A binder for this site on a CBS domain-containing protein from Actinomycetota faced a problem of mixed chemistry. The target's helices presented leucine, isoleucine, valine and tryptophan side chains among arginines and a few acidic residues, so nonpolar surface had to be covered without stranding nearby charges away from water.

The target sequence was: MAVADVMAFRVVTVSPDDTVQVAIARMLEENVGSVAVCEGDRLAGIFTERDVLRLAGEGPDFAEVRVGDVMTTQLVTLAPDDDILDAARLMGERKIRHLPVLEGENLLGVVGIREVVRALVERLWRTHDEEARERARELLDRSPT

The starting design, a 65-residue minibinder of four helices, was: RSALDRVLDQLDDDEMFEAAEALREDILVLERTGNIGRMMRMLRSFAKTNRFIRAFYRKMKRRLQ

Computed backbone of the complex, before any changes:
Amino acid sequence: MAVADVMAFRVVTVSPDDTVQVAIARMLEENVGSVAVCEGDRLAGIFTERDVLRLAGEGPDFAEVRVGDVMTTQLVTLAPDDDILDAARLMGERKIRHLPVLEGENLLGVVGIREVVRALVERLWRTHDEEARERARELLDRSPT
Amino acid sequence: RSALDRVLDQLDDDEMFEAAEALREDILVLERTGNIGRMMRMLRSFAKTNRFIRAFYRKMKRRLQ
């Protein structure tokens, strides 16, 4: 099961030219802990509530600071063809609930940990069902003559 | 609302990350070895420490039967 099969195509985004105040408003409005910072469809960075806490400690005027000047640019991302096992690994290693999905530099969507866990459970169930069907087929092929 | 969704709704972030890690590891073992019985024993051992994941494990075990 590929990341593209479980990702959400609606991503909360801001422009690098948006202020930190605008980014915070988008986070609150959409009830998210991070936003993708995009130039058109191209992902330029990530801005998170942890970044907001760091900036609050530094004391800038959030209405005057551009997100592009303070965003995270060392990104953890997925490709649409990545296996959900790769998504689970990265989320667990980095403790990230949501990862952006890119094709090249283009942001296609976001995948969340909840959807990944569901997909992992479903993959286990599918593997079990396939094994059970194969065993039943073997028994049926053993017709006494 | 599936029974899976109801259990997922009850997990906090740490429990969710633990579930993802455990499920990933068990899938990797199963797909590499093809030994579903070994996979189920590993899941059963993990589920002893997390009662919410134990409910999912019981549902999966019934589908194995």

All structures and effects on binding described here were predicted by computer, and none was measured at the bench. In the starting complex, binder helix 2 ran across the site from target R97 to T127. Helix 1 lay against target R114 and R118, while helices 3 and 4 met the stretch from target L124 to E131. A script chose each substitution and applied it to the best design so far, called the reference, which was replaced only when a variant scored above it.

Trial 1 made I27R in binder helix 2, where the isoleucine had rested against target L85, L120, R123 and L124. The variant scored below the reference and could not be placed reliably on the target. A positive charge was probably ill suited to a spot lined by leucines and another arginine.

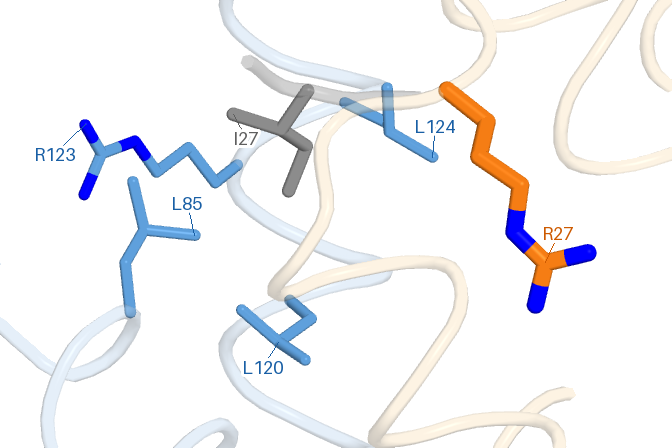
I27R laid onto the earlier design's pose, with the old side chain in gray, the new one in orange, and target L85, L120, R123 and L124 in blue. Here and below, any dashes link polar atoms that lie close in one sampled model; the text goes by what most predictions agree on, which may be fewer bonds.

In trial 2, A20W replaced a helix 2 alanine that only grazed target A88, I113, V117 and L120. This design fell far below the reference, and its position on the target was uncertain. The indole likely needed more room than the space between the two proteins offered.

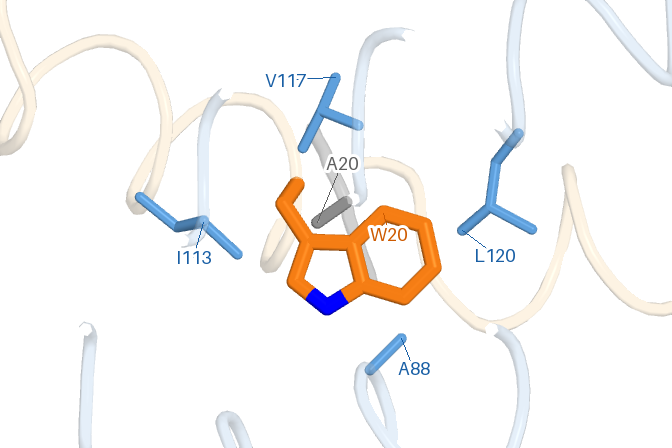
A20W beside target A88, I113, V117 and L120.

Trial 3, D13E, lengthened an acidic side chain near the start of helix 2 that formed a salt bridge with target R97. It scored about level with the reference. The glutamate still touched R97 but paired with target R50 instead, and binder F52 and F56 picked up contacts elsewhere. One salt bridge had apparently been traded for another of similar worth.

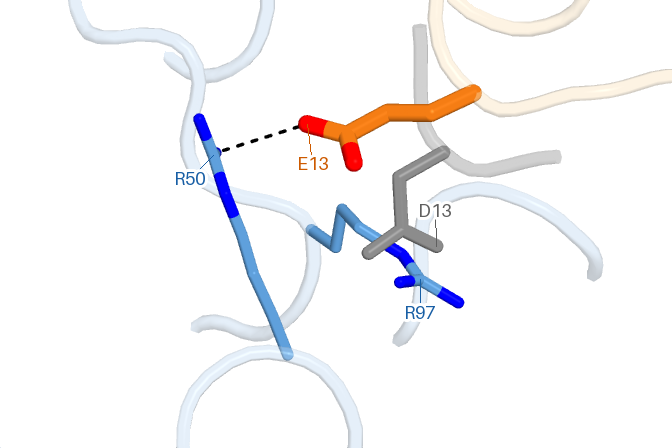
D13E with target R50 and R97.

Trial 4 introduced A20D at the alanine lying lightly against target A88, I113, V117 and L120. The result was far below the reference, with no dependable model of the complex. Aspartate is much smaller than tryptophan, so the likelier cost here was stripping water from a carboxylate among nonpolar neighbours.

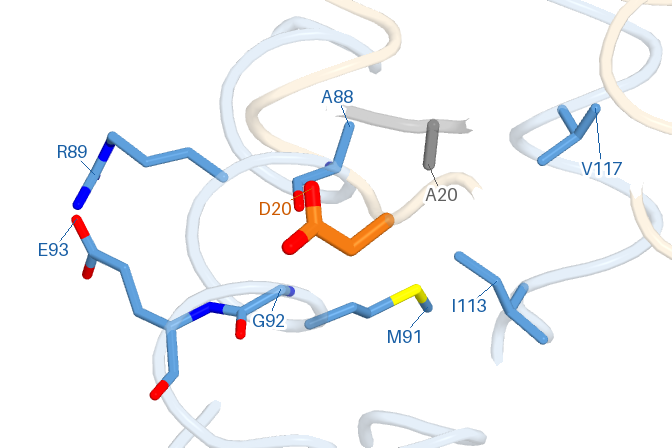
A20D laid onto the earlier design's pose, among target residues including A88, I113 and V117.

R63I, in trial 5, changed a helix 4 arginine that leaned on target W125 and paired with target D129. The variant and the reference scored about the same. Isoleucine kept the tryptophan contact and gave up the salt bridge, suggesting that this ion pair contributed little.

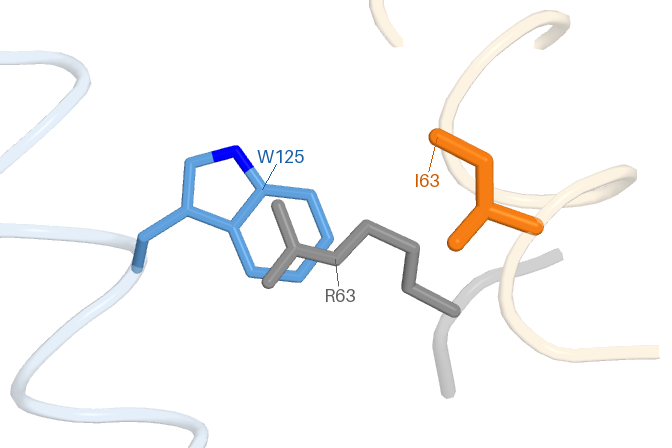
R63I and target W125, with the old binder laid onto the new pose.

Trial 6 made L8G in helix 1, where the leucine lay against target R114 and V117. It scored far below the reference, and no trustworthy arrangement of the pair emerged. Glycine offers no side chain for packing and also tends to loosen helices, so either effect could have been responsible.

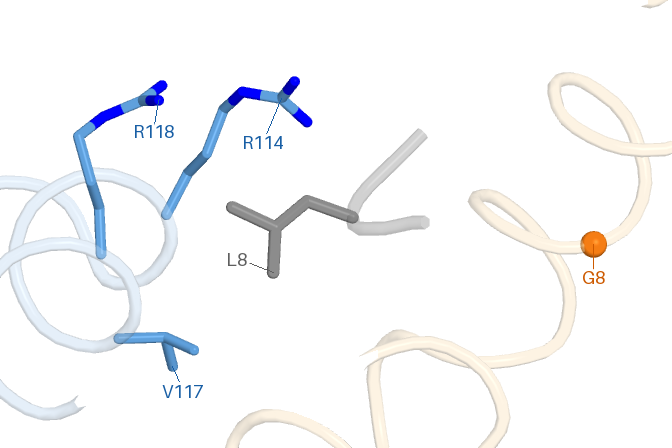
L8G laid onto the earlier design's pose, near target R114, V117 and R118.

In trial 7, R63N put a short polar residue in place of the arginine touching target W125 and D129. The design came out roughly even with the reference. Asparagine made no consistent contact with the target, while binder L8 gained one with target R118. Together with R63I, this implied that the interface depended little on the side chain at position 63.

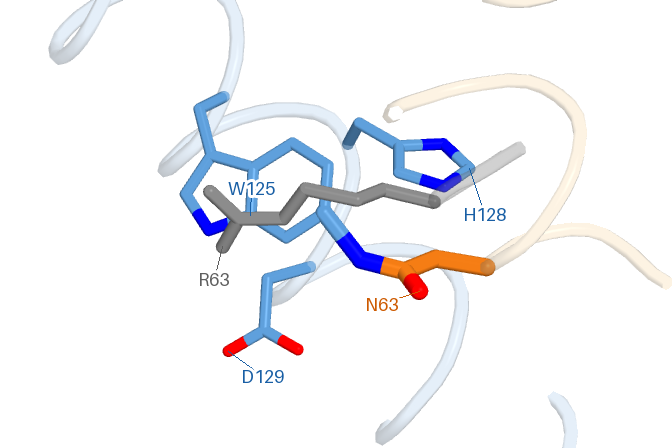
R63N alongside target W125, H128 and D129.

Trial 8 was F17A, at a helix 2 phenylalanine whose ring contacted target M91, K95, I96, R97 and I113. The variant scored below the reference, and its placement was left in doubt. A methyl group presumably could not replace a ring that spanned both nonpolar side chains and the target's K95 to R97 loop segment.

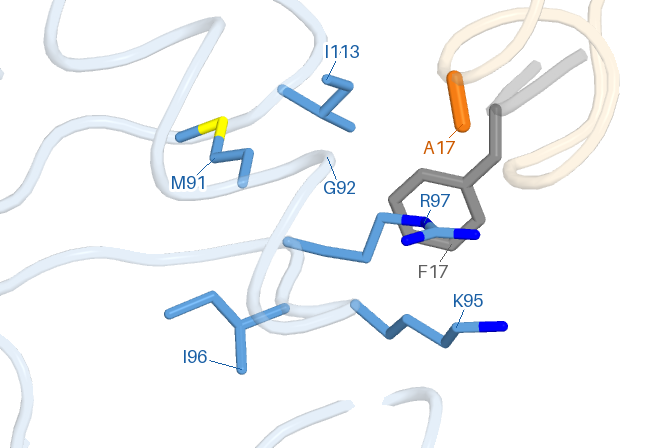
F17A with target M91, G92, K95, I96, R97 and I113.

Trial 9 brought M60E to helix 4, where methionine had touched target L124. It scored on a par with the reference. The binder shifted, with the glutamate lying against target W125 and H128 and hydrogen bonding to the histidine. Binder F56 gained contact with W125, while binder L30 lost target T127. These gains and losses may have cancelled.

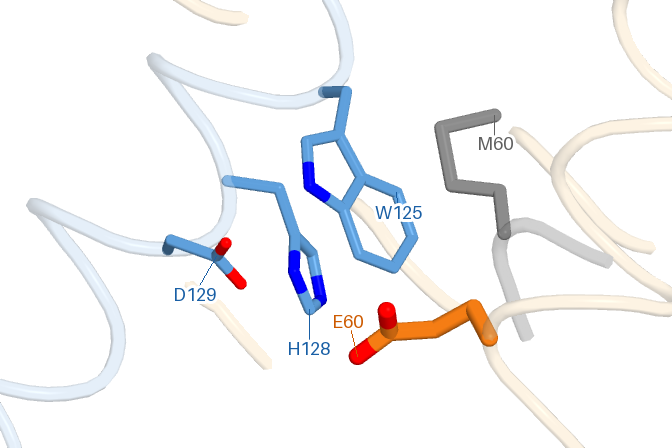
M60E near target W125, H128 and D129, with the old binder laid onto the new pose.

In trial 10, A20V altered the helix 2 alanine that just reached target A88, I113, V117 and L120. This variant scored above the reference and took its place, so A20V was carried forward. Valine settled against A88, I113 and V117, and the neighbouring binder E21 now touched target G92 and formed a salt bridge with target K95. Read alongside tryptophan and aspartate, the result suggested a small nonpolar hollow with room for a little more hydrocarbon, but not for a large ring or a charge.

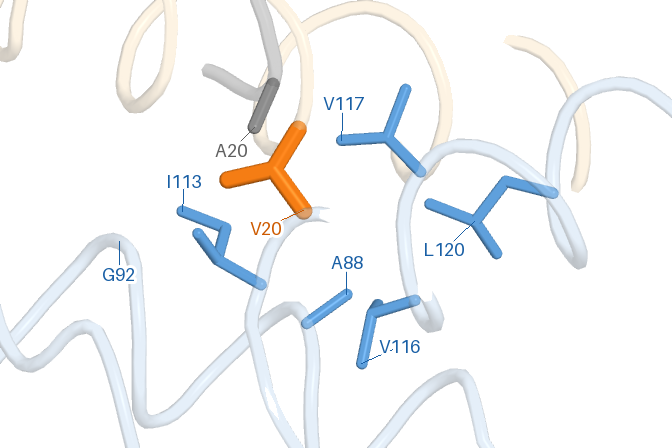
A20V among target A88, G92, I113, V116, V117 and L120.

Trial 11 made L23V one helical turn further along, where leucine contacted target L120 and V121. It scored below the new reference. Valine retained both partners, and binder L8 and D26 even gained contacts, so the pattern of contacts did not explain the drop. A shorter reach or valine's lower helix propensity might have mattered here.

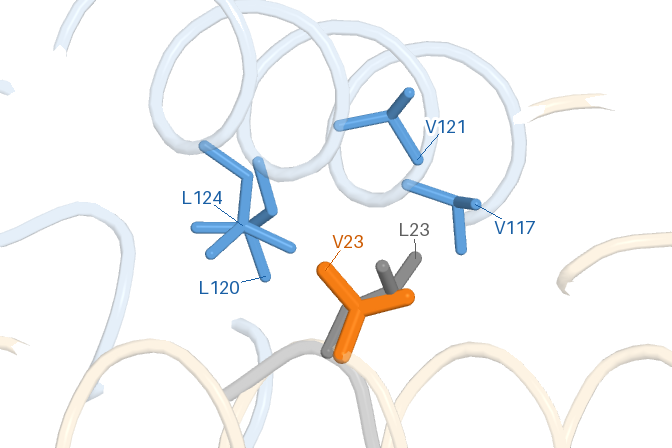
L23V facing target V117, L120, V121 and L124.

M40L, the substitution in trial 12, fell on a helix 3 methionine with no persistent target contact. The outcome was essentially unchanged from the reference. Leucine also stayed clear of the target, as might be expected of a conservative exchange away from the interface.

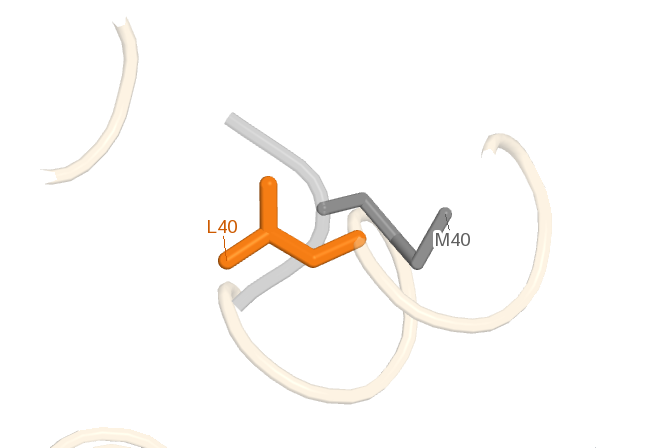
M40L with the old binder laid onto the new pose and no target residue near enough to draw.

Trial 13 introduced R24I in helix 2. The arginine had lain along target L85, A88 and R89 and donated a hydrogen bond to the L85 backbone, while its charge sat close to that of R89. The variant scored below the reference and gave no reliable docked structure. Arginine's reach and hydrogen bonding were probably worth more than any relief from charge repulsion.

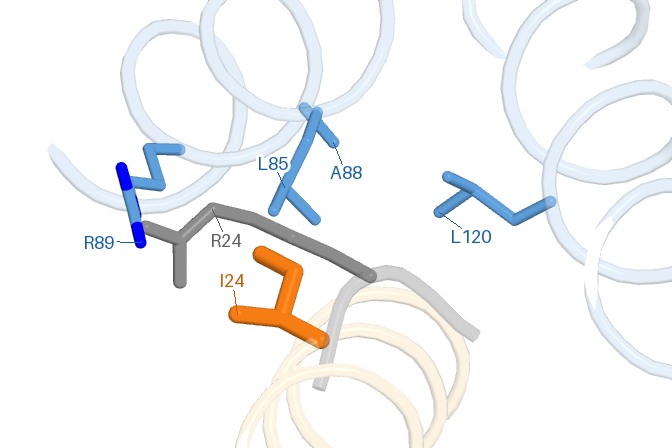
R24I with target L85, A88, R89 and L120.

In trial 14, D13Y replaced the aspartate that, in this reference, formed salt bridges with target R50 and R97. The two designs scored about alike. Tyrosine hydrogen bonded to target E49 and rested against E49, R97 and I113. Binder L8, M16 and A19 gained contacts, while binder V20 lost target V117. As with D13E, the position seemed able to exchange one set of interactions for another.

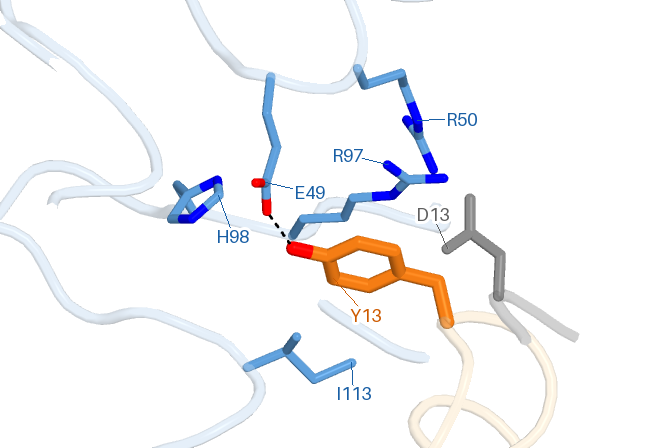
D13Y beside target E49, R50, R97, H98 and I113.

Trial 15, L23I, swapped the leucine on target L120 and V121 for its isomer. The design landed below the reference. Isoleucine kept only L120, and binder I27 lost contact with target R123. Both isoleucine and valine branch at the beta carbon, next to the backbone, so that shape may have suited this position less well than leucine's.

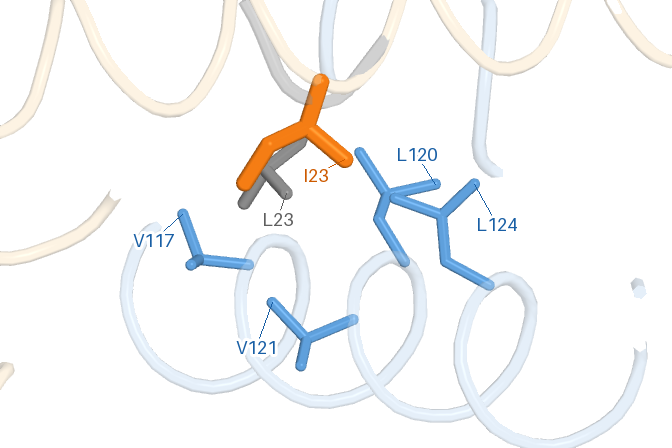
L23I facing target V117, L120, V121 and L124.

Trial 16 made I27Y at the isoleucine nestled among target L85, L120, R123 and L124. It scored below the reference. Tyrosine reached the same residues, but binder R24 lost its contact with L85. The larger ring may have crowded its neighbour, and together with I27R this pointed to a preference for a compact, nonpolar side chain.

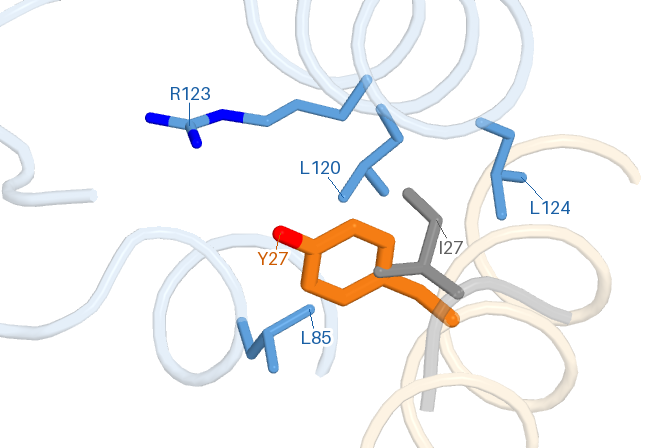
I27Y among target L85, L120, R123 and L124.

In trial 17, Q65E changed the binder's C-terminal residue, which had no lasting contact with the target. The variant scored about even with the reference. Glutamate found no steady partner either, and the added charge probably remained in water.

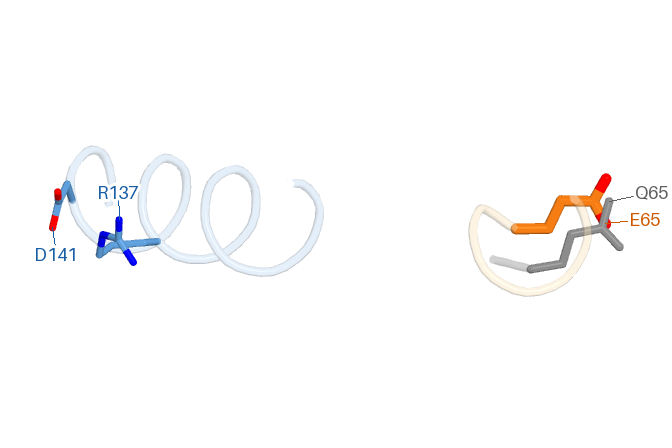
Q65E with target R137 and D141.

D9S followed in trial 18, at a helix 1 aspartate that formed a salt bridge with target R114. This design came in below the reference. Serine only brushed R114, and binder D5 also lost its salt bridge to that arginine, although binder M16 gained a contact with it. Leaving R114 without either acidic partner was the likely cost.

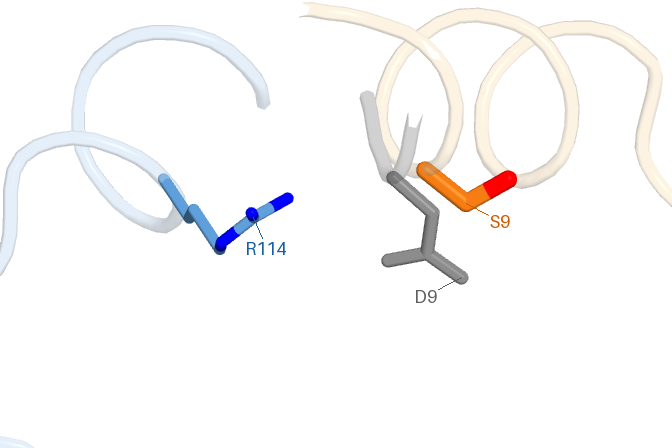
D9S next to target R114.

Trial 19 made K59E in helix 4, where the lysine had rested on target W125. The variant scored far above the reference and replaced it. Glutamate still lay against W125 and formed no salt bridge with the target. Elsewhere, binder L8 gained target R118, binder L23 gained target V117 and binder D26 gained target L124. Binder L4 left target R118 and V121, and binder D5 lost its bridge to target R114. These mixed changes did not clearly explain so large a gain. Reversing the charge may have eased repulsion within the lysine- and arginine-rich helix 4, or between the binder and the basic site.

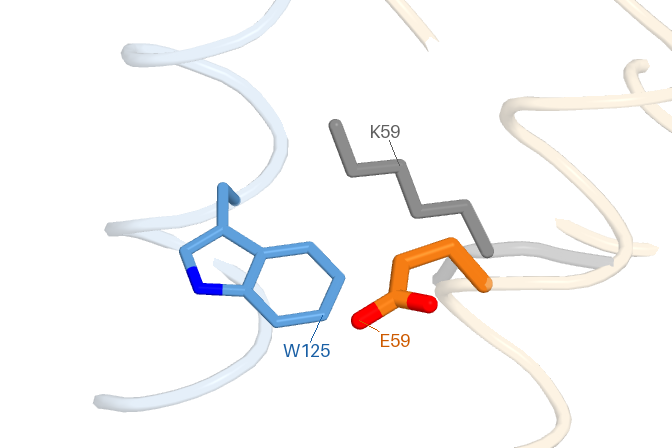
K59E next to target W125.

The best design overall carried A20V/K59E. It scored far above the starting design, and its interface was predicted with confidence.

Its sequence was: RSALDRVLDQLDDDEMFEAVEALREDILVLERTGNIGRMMRMLRSFAKTNRFIRAFYREMKRRLQ

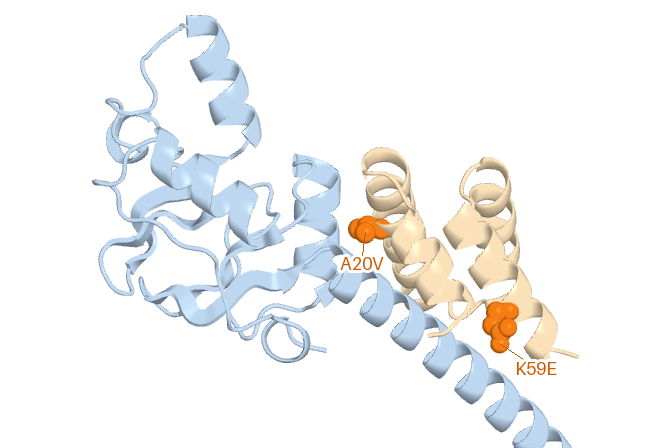
The whole final complex, with the target in pale blue, the binder in pale orange and the A20V/K59E side chains as orange spheres.

Taken together, the predictions favored a binder with a closely fitted nonpolar face on helix 2. That meant a broad ring at binder F17 against target M91, I96 and I113, and a modest hydrophobic group at binder V20 against target A88 and I113. It also meant leucine at binder position 23 over target L120 and V121, and a compact isoleucine at 27 among target L85, L120 and L124. On helix 1, binder L8 extended this surface across target V117.

Around that core, the models preferred an acid at binder position 9 to pair with target R114, the long arginine at 24 along target L85 to R89, and glutamate over lysine at 59. Binder D5, E21 and E31 made further salt bridges, though their value was not tested. Binder positions 13, 40, 60, 63 and 65 tolerated the substitutions tried, without benefit.

The predictions disfavored charge or a large ring at binder positions 20 and 27, beta-branched replacements at 23 and 24, and cutting back the side chains at 8, 9 and 17. Hydrophobicity alone was a poor guide to predicted binding, since the core positions also appeared to need a particular size and shape.